Interviewer: A phenylalanine offers its ring near one end of a helical binding site on our target, the diversity-generating retroelement protein Avd from a Candidatus Saccharibacteria bacterium.

The target sequence is: MATTSSAKTASDELLIHTKMVDFLAWLFPILNTFPKNQRMVMCQQISNSALDCLRLIVSARNARSPSKRSSLLFELNVELEVLRKLLSVAHTIGFLNAKRTENGMKQLLELGKMCGGWIKRYDQA

The starting minibinder, 67 residues long, is: NSGDYTIFEVRYMLIDAIRELIKSGDKSALKKVEDAVAGVEASPDDIKLAKNLLKIYKNLIRARDAE

The predicted pose of the binder on its target:
């Protein structure tokens, strides 16, 4: 009985990790194509934000209490929003085309939905 | 022993290695993260995620070296 609930939660945590790693695998080759001789600050801000999202997921899985885990997941929601806004800026300044921007937004919204589901499951437990 | 790092530590190391590569081109962590991933004890799924992160890191190094 308890193992069923615990197994479902562990599966959700693995799914979020998998999707975040897939997002990084898609994102980082694209960032590597940004102009190196112009301001590289945007590329570093995007990559740092994306890596911070992954670090928050790892930290939430490692959290020793439900309240700490919930706090980290709310922080993840905020960082996913920041990352979506950074992609929008990258598009506006011409570093990211419309199709790539739309794909990135879709993936980040999916991650946000997964994060919300993770938070909701612990609030009901 | 060769498994001195937990899976969570290995993931943090990989995140930091990728961050430093992108920031400054510093690839000096490559051997360390390769050894950490090879020696880590974790579930097959967690090892697969770490290996995928390592693959991302190595691909980024390769792309920068090709420039």
């Amino acid at each position: 009985m308890a193992t069923t609930s615990s197994a479902k939660t562990a599966s959700d945590e693995l799914l979020i990790h998998t999707k975040m790693v897939d997002f990084l695998a898609w994102l980082f080759p694209i960032l590597n194509t940004f102009p190196k001789n112009q301001r590289m600050v945007m590329c570093q801000q995007i990559s740092n934000s994306a890596l911070d999202c992954l670090r928050l997921i790892v930290s939430a899985r490692n959290a020793r209490s439900p309240s700490k885990r919930s706090s980290l997941l709310f922080e993840l929601n905020v960082e996913l929003e920041v990352l979506r806004k950074l992609l929008s800026v990258a598009h506006t300044i011409g570093f990211l085309n419309a199709k790539r921007t739309e794909n990135g937004m879709k993936q980040l919204l999916e991650l946000g939905k997964m994060c919300g589901g993770w938070i909701k499951r612990y609030d009901q437990a | 022993n060769s498994g001195d790092y937990t899976i969570f530590e290995v993931r943090y190391m990989l995140i930091d290695a990728i961050r430093e590569l992108i920031k400054s081109g510093d690839k000096s962590a490559l051997k360390k993260v390769e050894d950490a991933v090879a020696g880590v004890e974790a579930s097959p799924d967690d090892i697969k995620l770490a290996k995928n992160l390592l693959k991302i890191y190595k691909n980024l190094i390769r792309a920068r070296d090709a420039e």

How do they meet?

Designer: Every structure and binding outcome here is computed, and none is measured. That ring is target F28, which forms a nonpolar surface with V21, L24, L51, L54 and V58, bordered by charged D52, R55 and R61. The binder lays helices 1 and 3 against it. Each trial mutates the reference, meaning the best binder so far.

Interviewer: The first trial changes F to Y at position 8, R to K at 19, L to F at 21 and I to V at 22, all in helix 1. F8 touches target R61 and N62, R19 meets N48, L51 and D52, and I22 meets F28 and S47. L21 has no steady partner. Does the variant outperform the start?

Designer: It does, by a large predicted margin, and becomes the reference. K19 keeps the salt bridge to target D52 and rests against N48 and L51. Y8 touches N62, V22 meets Q44 and S47, and F21 still has no steady partner. These contacts don't explain so large a gain.

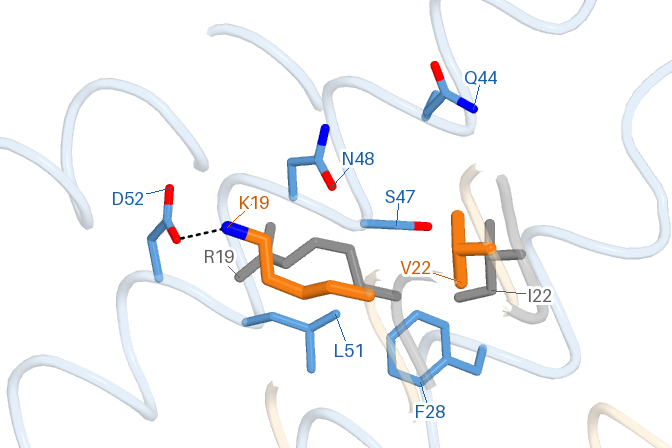
R to K at 19 and I to V at 22 near target F28, S47 and D52, with old side chains gray, new ones orange and target residues blue. The close-ups each come from a single predicted structure, whose polar contacts are dashed; the text goes by what most predictions agree on, which may be fewer bonds.

Interviewer: Now R to K at position 11 and, in helix 3, D to S at 45, D to P at 46 and L to M at 49. R11 touches target H17 and V58, D45 touches L14, D46 pairs with R61, and L49 covers H17, T18 and V21. Up, down or flat?

Designer: Far down, with no reliable pose predicted. Proline removes the charge that pairs with target R61 and may distort the helix, though the other mutations could contribute.

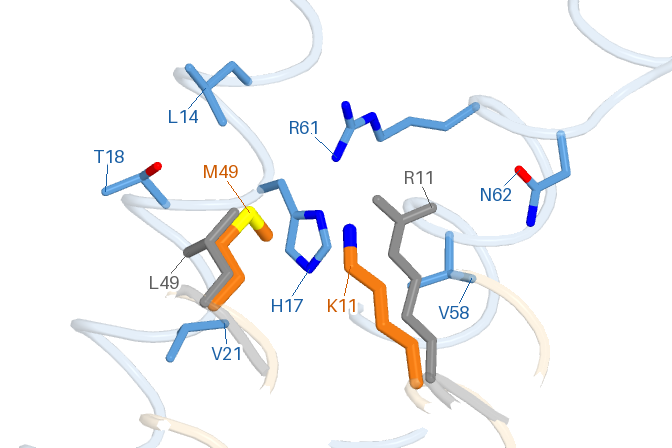
L to M at 49 and R to K at 11, overlaid on the reference pose near target H17, V21 and V58.

Interviewer: Take R to K at position 11 with L to F at 49, where both old residues touch target H17. Is that worse?

Designer: Yes, it is predicted to be much worse. K11 keeps target V58 and remains near the like-charged R61. F49 loses T18 and reaches L54 and V58, so the ring may fit poorly despite finding new neighbors.

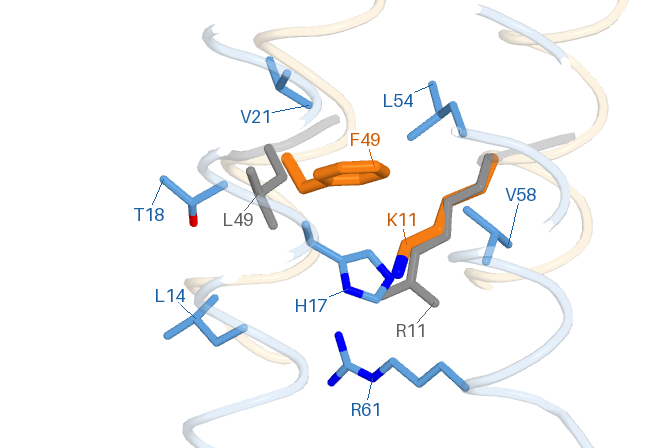
L to F at 49 and R to K at 11 beside target H17, V21, L54 and V58.

Interviewer: Next are Y to L at position 8, K to N at 19, D to N at 46 and I to Y at 56. Y8 touches target N62, K19 and D46 form salt bridges, and I56 sits against target L24, A25 and F28. Would these improve the binder?

Designer: Probably not; it looks far worse, and its predicted placement is uncertain. Neutral amides cannot replace the salt bridges to target D52 and R61, and tyrosine may crowd its site.

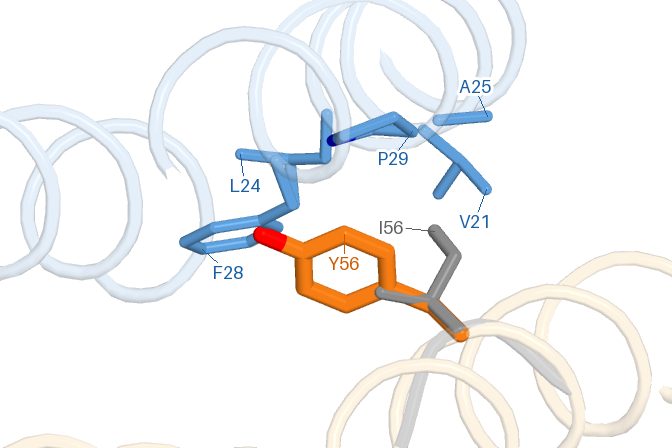
I to Y at 56, overlaid on the reference pose near target L24, A25 and F28.

Interviewer: Consider Y to W at position 8, I to Q at 18, K to V at 23 and L to M at 49. Y8 meets target N62, I18 meets L51, K23 has a backbone hydrogen bond with Q44, and L49 covers the V21 patch. What do you predict?

Designer: Probably much weaker engagement, with no convincing pose. A polar glutamine against target L51 is one plausible cost.

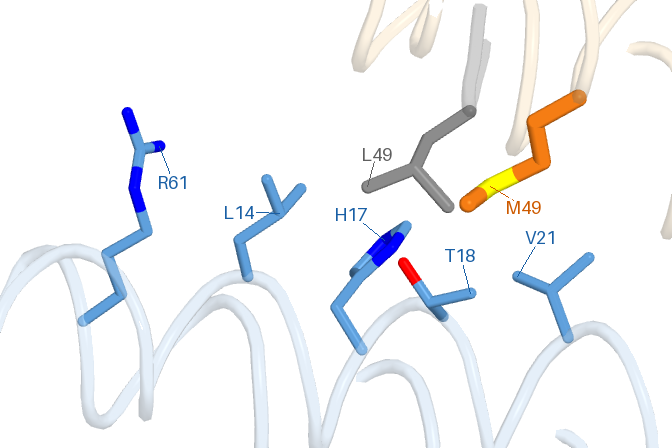
L to M at 49 beside target H17, T18 and V21.

Interviewer: What is your verdict on K to V at position 19 with L to A at 53? The lysine pairs with target D52, and the leucine touches L54.

Designer: A large predicted hindrance, leaving the binder without a dependable placement. Valine cannot form the salt bridge, and alanine probably leaves a gap beside target L54.

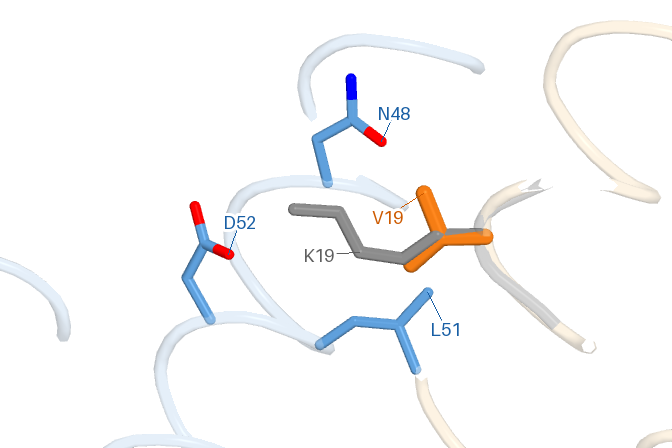
K to V at 19, overlaid on the reference pose near target N48, L51 and D52.

Interviewer: Then N to F at position 52 and I to Y at 56. Binder N52 only grazes target V21, while I56 lies against L24, A25 and F28. Does this outperform the reference?

Designer: No, it is predicted to underperform badly, and no clear pose emerges. Two aromatic rings may be too bulky for helix 3 to sit close.

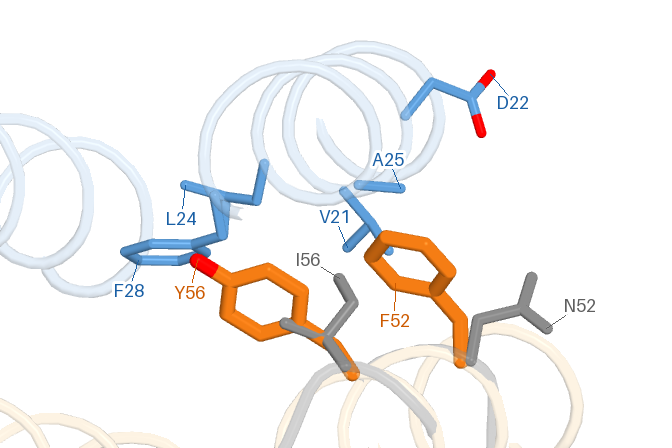
I to Y at 56 and N to F at 52, overlaid on the reference pose near target V21, A25 and F28.

Interviewer: How about K to Y at position 19 and L to M at 49, the partners of target D52 and the V21 patch? Up, down or flat?

Designer: Sharply down in the prediction, without a trustworthy pose. Losing the positive charge may matter, as may exchanging branched leucine for flexible methionine.

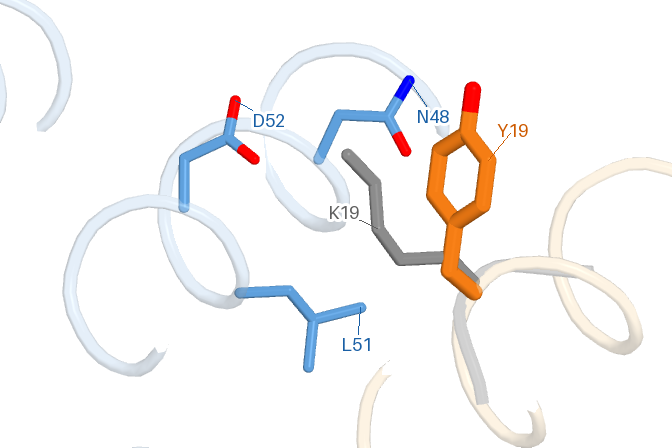
K to Y at 19, overlaid on the reference pose near target N48, L51 and D52.

Interviewer: Now I to L at position 56, L to M at 60, A to L at 63 and E to I at 67. I56 and L60 both contact target F28, while A63 brushes N32 and the terminal E67 brushes K36. Is this variant worse?

Designer: Yes, far worse as modelled, and its placement is unresolved. All the replacements are hydrophobic, which suggests that shape also matters around target F28.

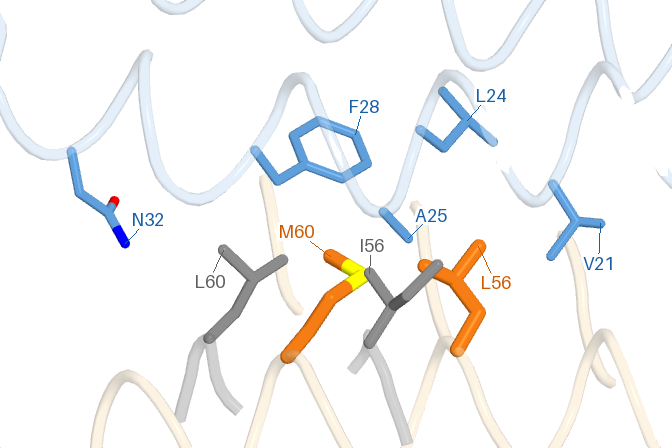
I to L at 56 and L to M at 60 around target A25, F28 and N32.

Interviewer: Would R to S at position 11 with D to E at 65 make the binder better? R11 touches target H17 and V58 close to R61, and D65 has no lasting contact.

Designer: Probably, yes. It is predicted to be better and becomes the reference. S11 keeps target V58, and binder I18 gains contact with F28. Removing a positive charge beside target R61 may relieve repulsion that lysine would retain, though the mutation at 65 could also contribute.

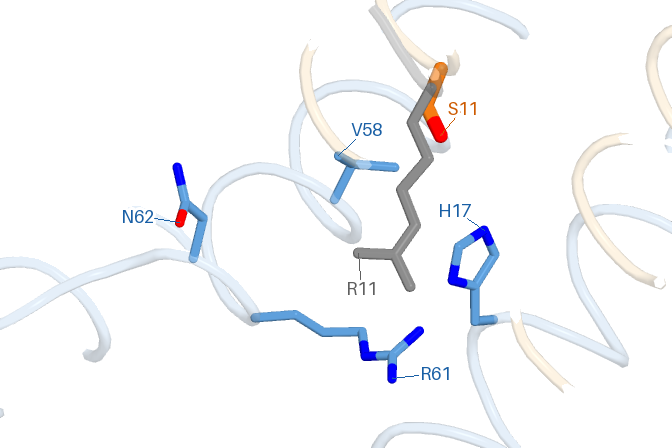
R to S at 11 beside target H17, V58 and R61.

Interviewer: Predict the consequence of I to V at position 18 and D to A at 45. I18 now touches target F28 and L51, and D45 touches L14.

Designer: Probably no real change in engagement, so the reference stays. Both smaller residues keep those partners, which suggests that some trimming is tolerated here.

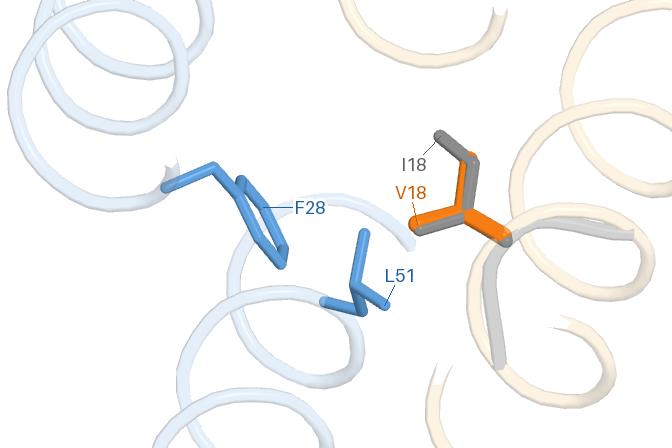
I to V at 18 beside target F28 and L51.

Interviewer: Next come D to E at position 16, K to R at 19, L to F at 60 and E to F at 67. In this reference, D16, K19 and E67 form salt bridges with target R55, D52 and R39 respectively, and L60 touches F28. Help, hindrance or neither?

Designer: A major hindrance, by prediction. R19 keeps target D52 and hydrogen bonds to N48, and F60 touches F28 and N32. But E16 and F67 have no steady partners, and binder K23 loses target Q44. The lost salt bridges are a likely cause, and at 16 keeping the charge does not preserve the pairing.

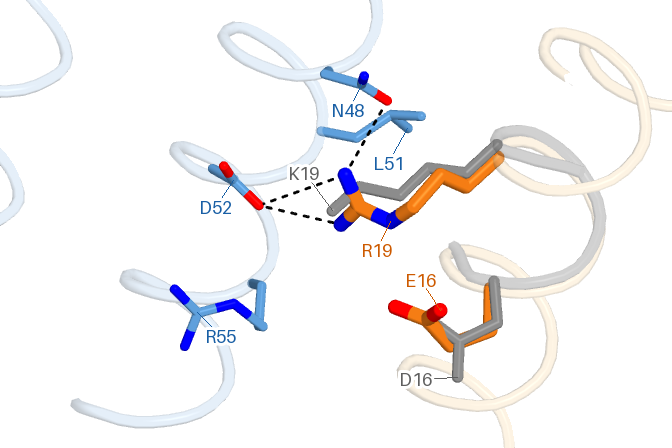
K to R at 19 and D to E at 16 near target N48, D52 and R55.

Interviewer: Take Y to G at position 8 and I to F at 15. Y8 now lies against target V58, R61 and N62, and I15 against L54 and R55. Does this outperform the reference?

Designer: No, it is predicted to underperform. F15 keeps its partners and adds target V58, but G8 hardly reaches that valine. Glycine probably costs both packing and helix stability.

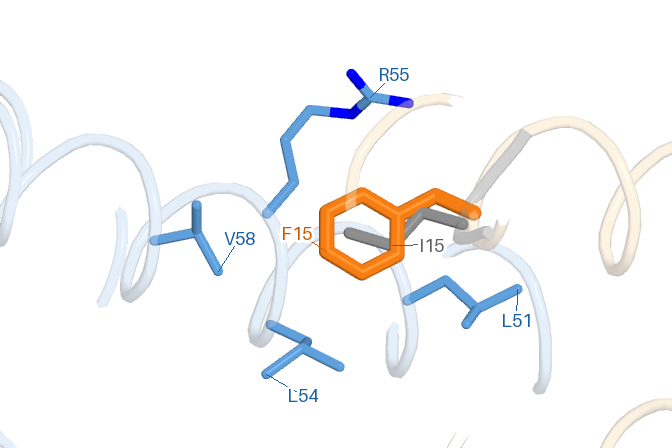
I to F at 15 beside target L54, R55 and V58.

Interviewer: Now D to E at position 16, I to R at 18, D to N at 45 and I to L at 56. D16 pairs with target R55, D45 touches L14, and both isoleucines contact F28. Which way does binding go?

Designer: Predicted binding goes far down, with no credible pose. Arginine would put a charge against nonpolar target F28 and L51, a likely penalty, although it isn't isolated.

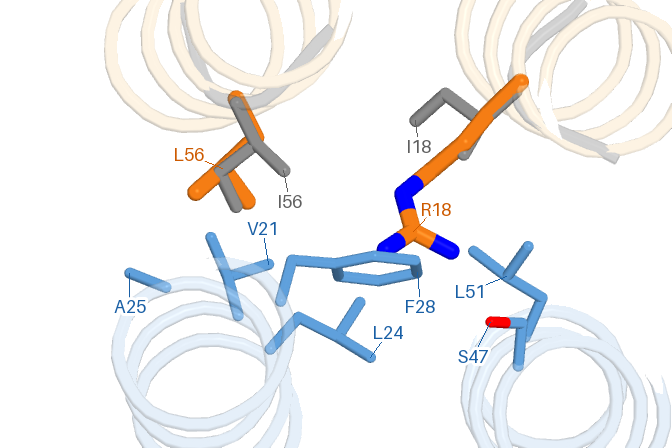
I to L at 56 and I to R at 18, overlaid on the reference pose near target A25, F28 and L51.

Interviewer: What about S to F at position 11 and I to Q at 15? The serine touches target V58, and the isoleucine L54 and R55. Is that worse?

Designer: Yes, it is computed to be worse. F11 adds target H17, Q15 keeps its partners and hydrogen bonds to the backbone of R55, and binder L53 gains target V21. The new contacts may not repay the cost of burying a polar amide.

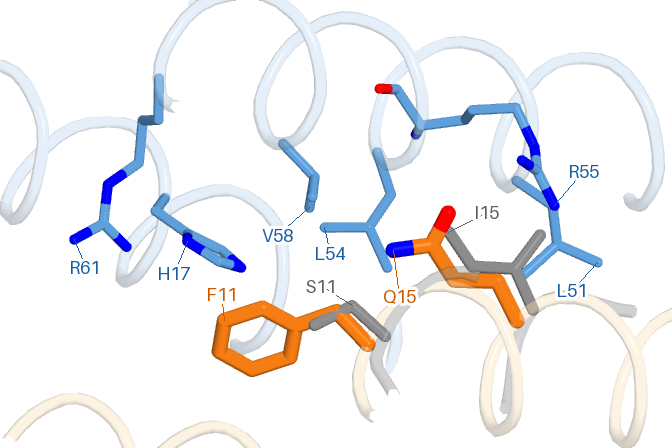
I to Q at 15 and S to F at 11 near target H17, L54, R55 and V58.

Interviewer: Would I to K at position 18 and L to A at 49 help? I18 meets target F28 and L51, and L49 meets H17, T18 and V21.

Designer: Probably not; it looks far worse, with no settled pose predicted. Lysine brings charge to a nonpolar patch, and alanine likely leaves a hollow under helix 3.

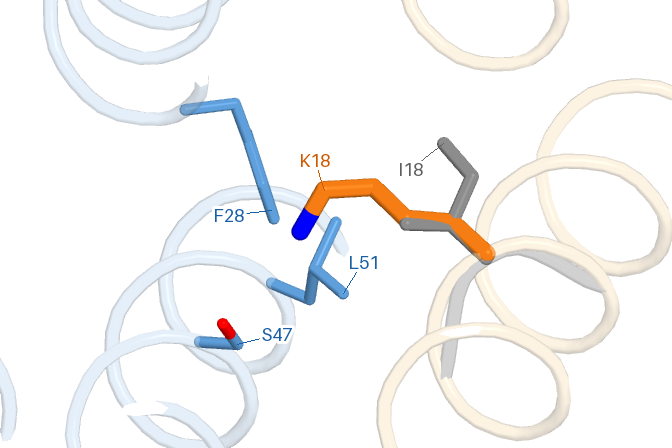
I to K at 18, overlaid on the reference pose near target F28, S47 and L51.

Interviewer: Which design is best overall?

Designer: The one combining Y8, K19, F21 and V22 with S11 and E65. It is predicted to bind far better than the start, and its interface is modelled with confidence.

Its sequence is: NSGDYTIYEVSYMLIDAIKEFVKSGDKSALKKVEDAVAGVEASPDDIKLAKNLLKIYKNLIRAREAE

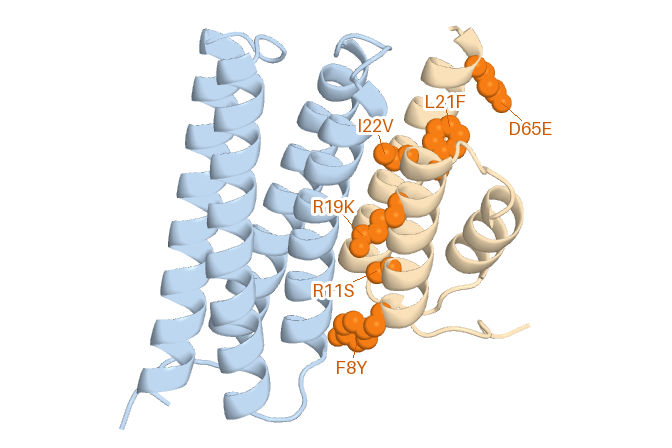
The final complex, with the target pale blue, the binder pale orange and side chains that differ from the start as orange spheres.

Interviewer: What does this target want from a binder?

Designer: The mutations come in groups, so each position's preference is an inference. The predictions favor a core of branched aliphatic side chains. On helix 1, that means I15 against target L54, and isoleucine or valine at 18 against F28 and L51. On helix 3, it means L49 against target H17, T18 and V21, L53 against L54, and I56 and L60 around F28.

At the rim, they favor matched charges: binder D16, K19, D46 and E67 opposite target R55, D52, R61 and R39 respectively. Binder Y8 and Y12 cover target V58, with Y12 hydrogen bonding to S59, and a small neutral residue suits position 11. Position 45 tolerates alanine.

They disfavor designs with a positive charge beside target R61, lost salt bridges, polar side chains at binder positions 15 or 18, or reshaped side chains at 49 and 56, even when the replacement is hydrophobic.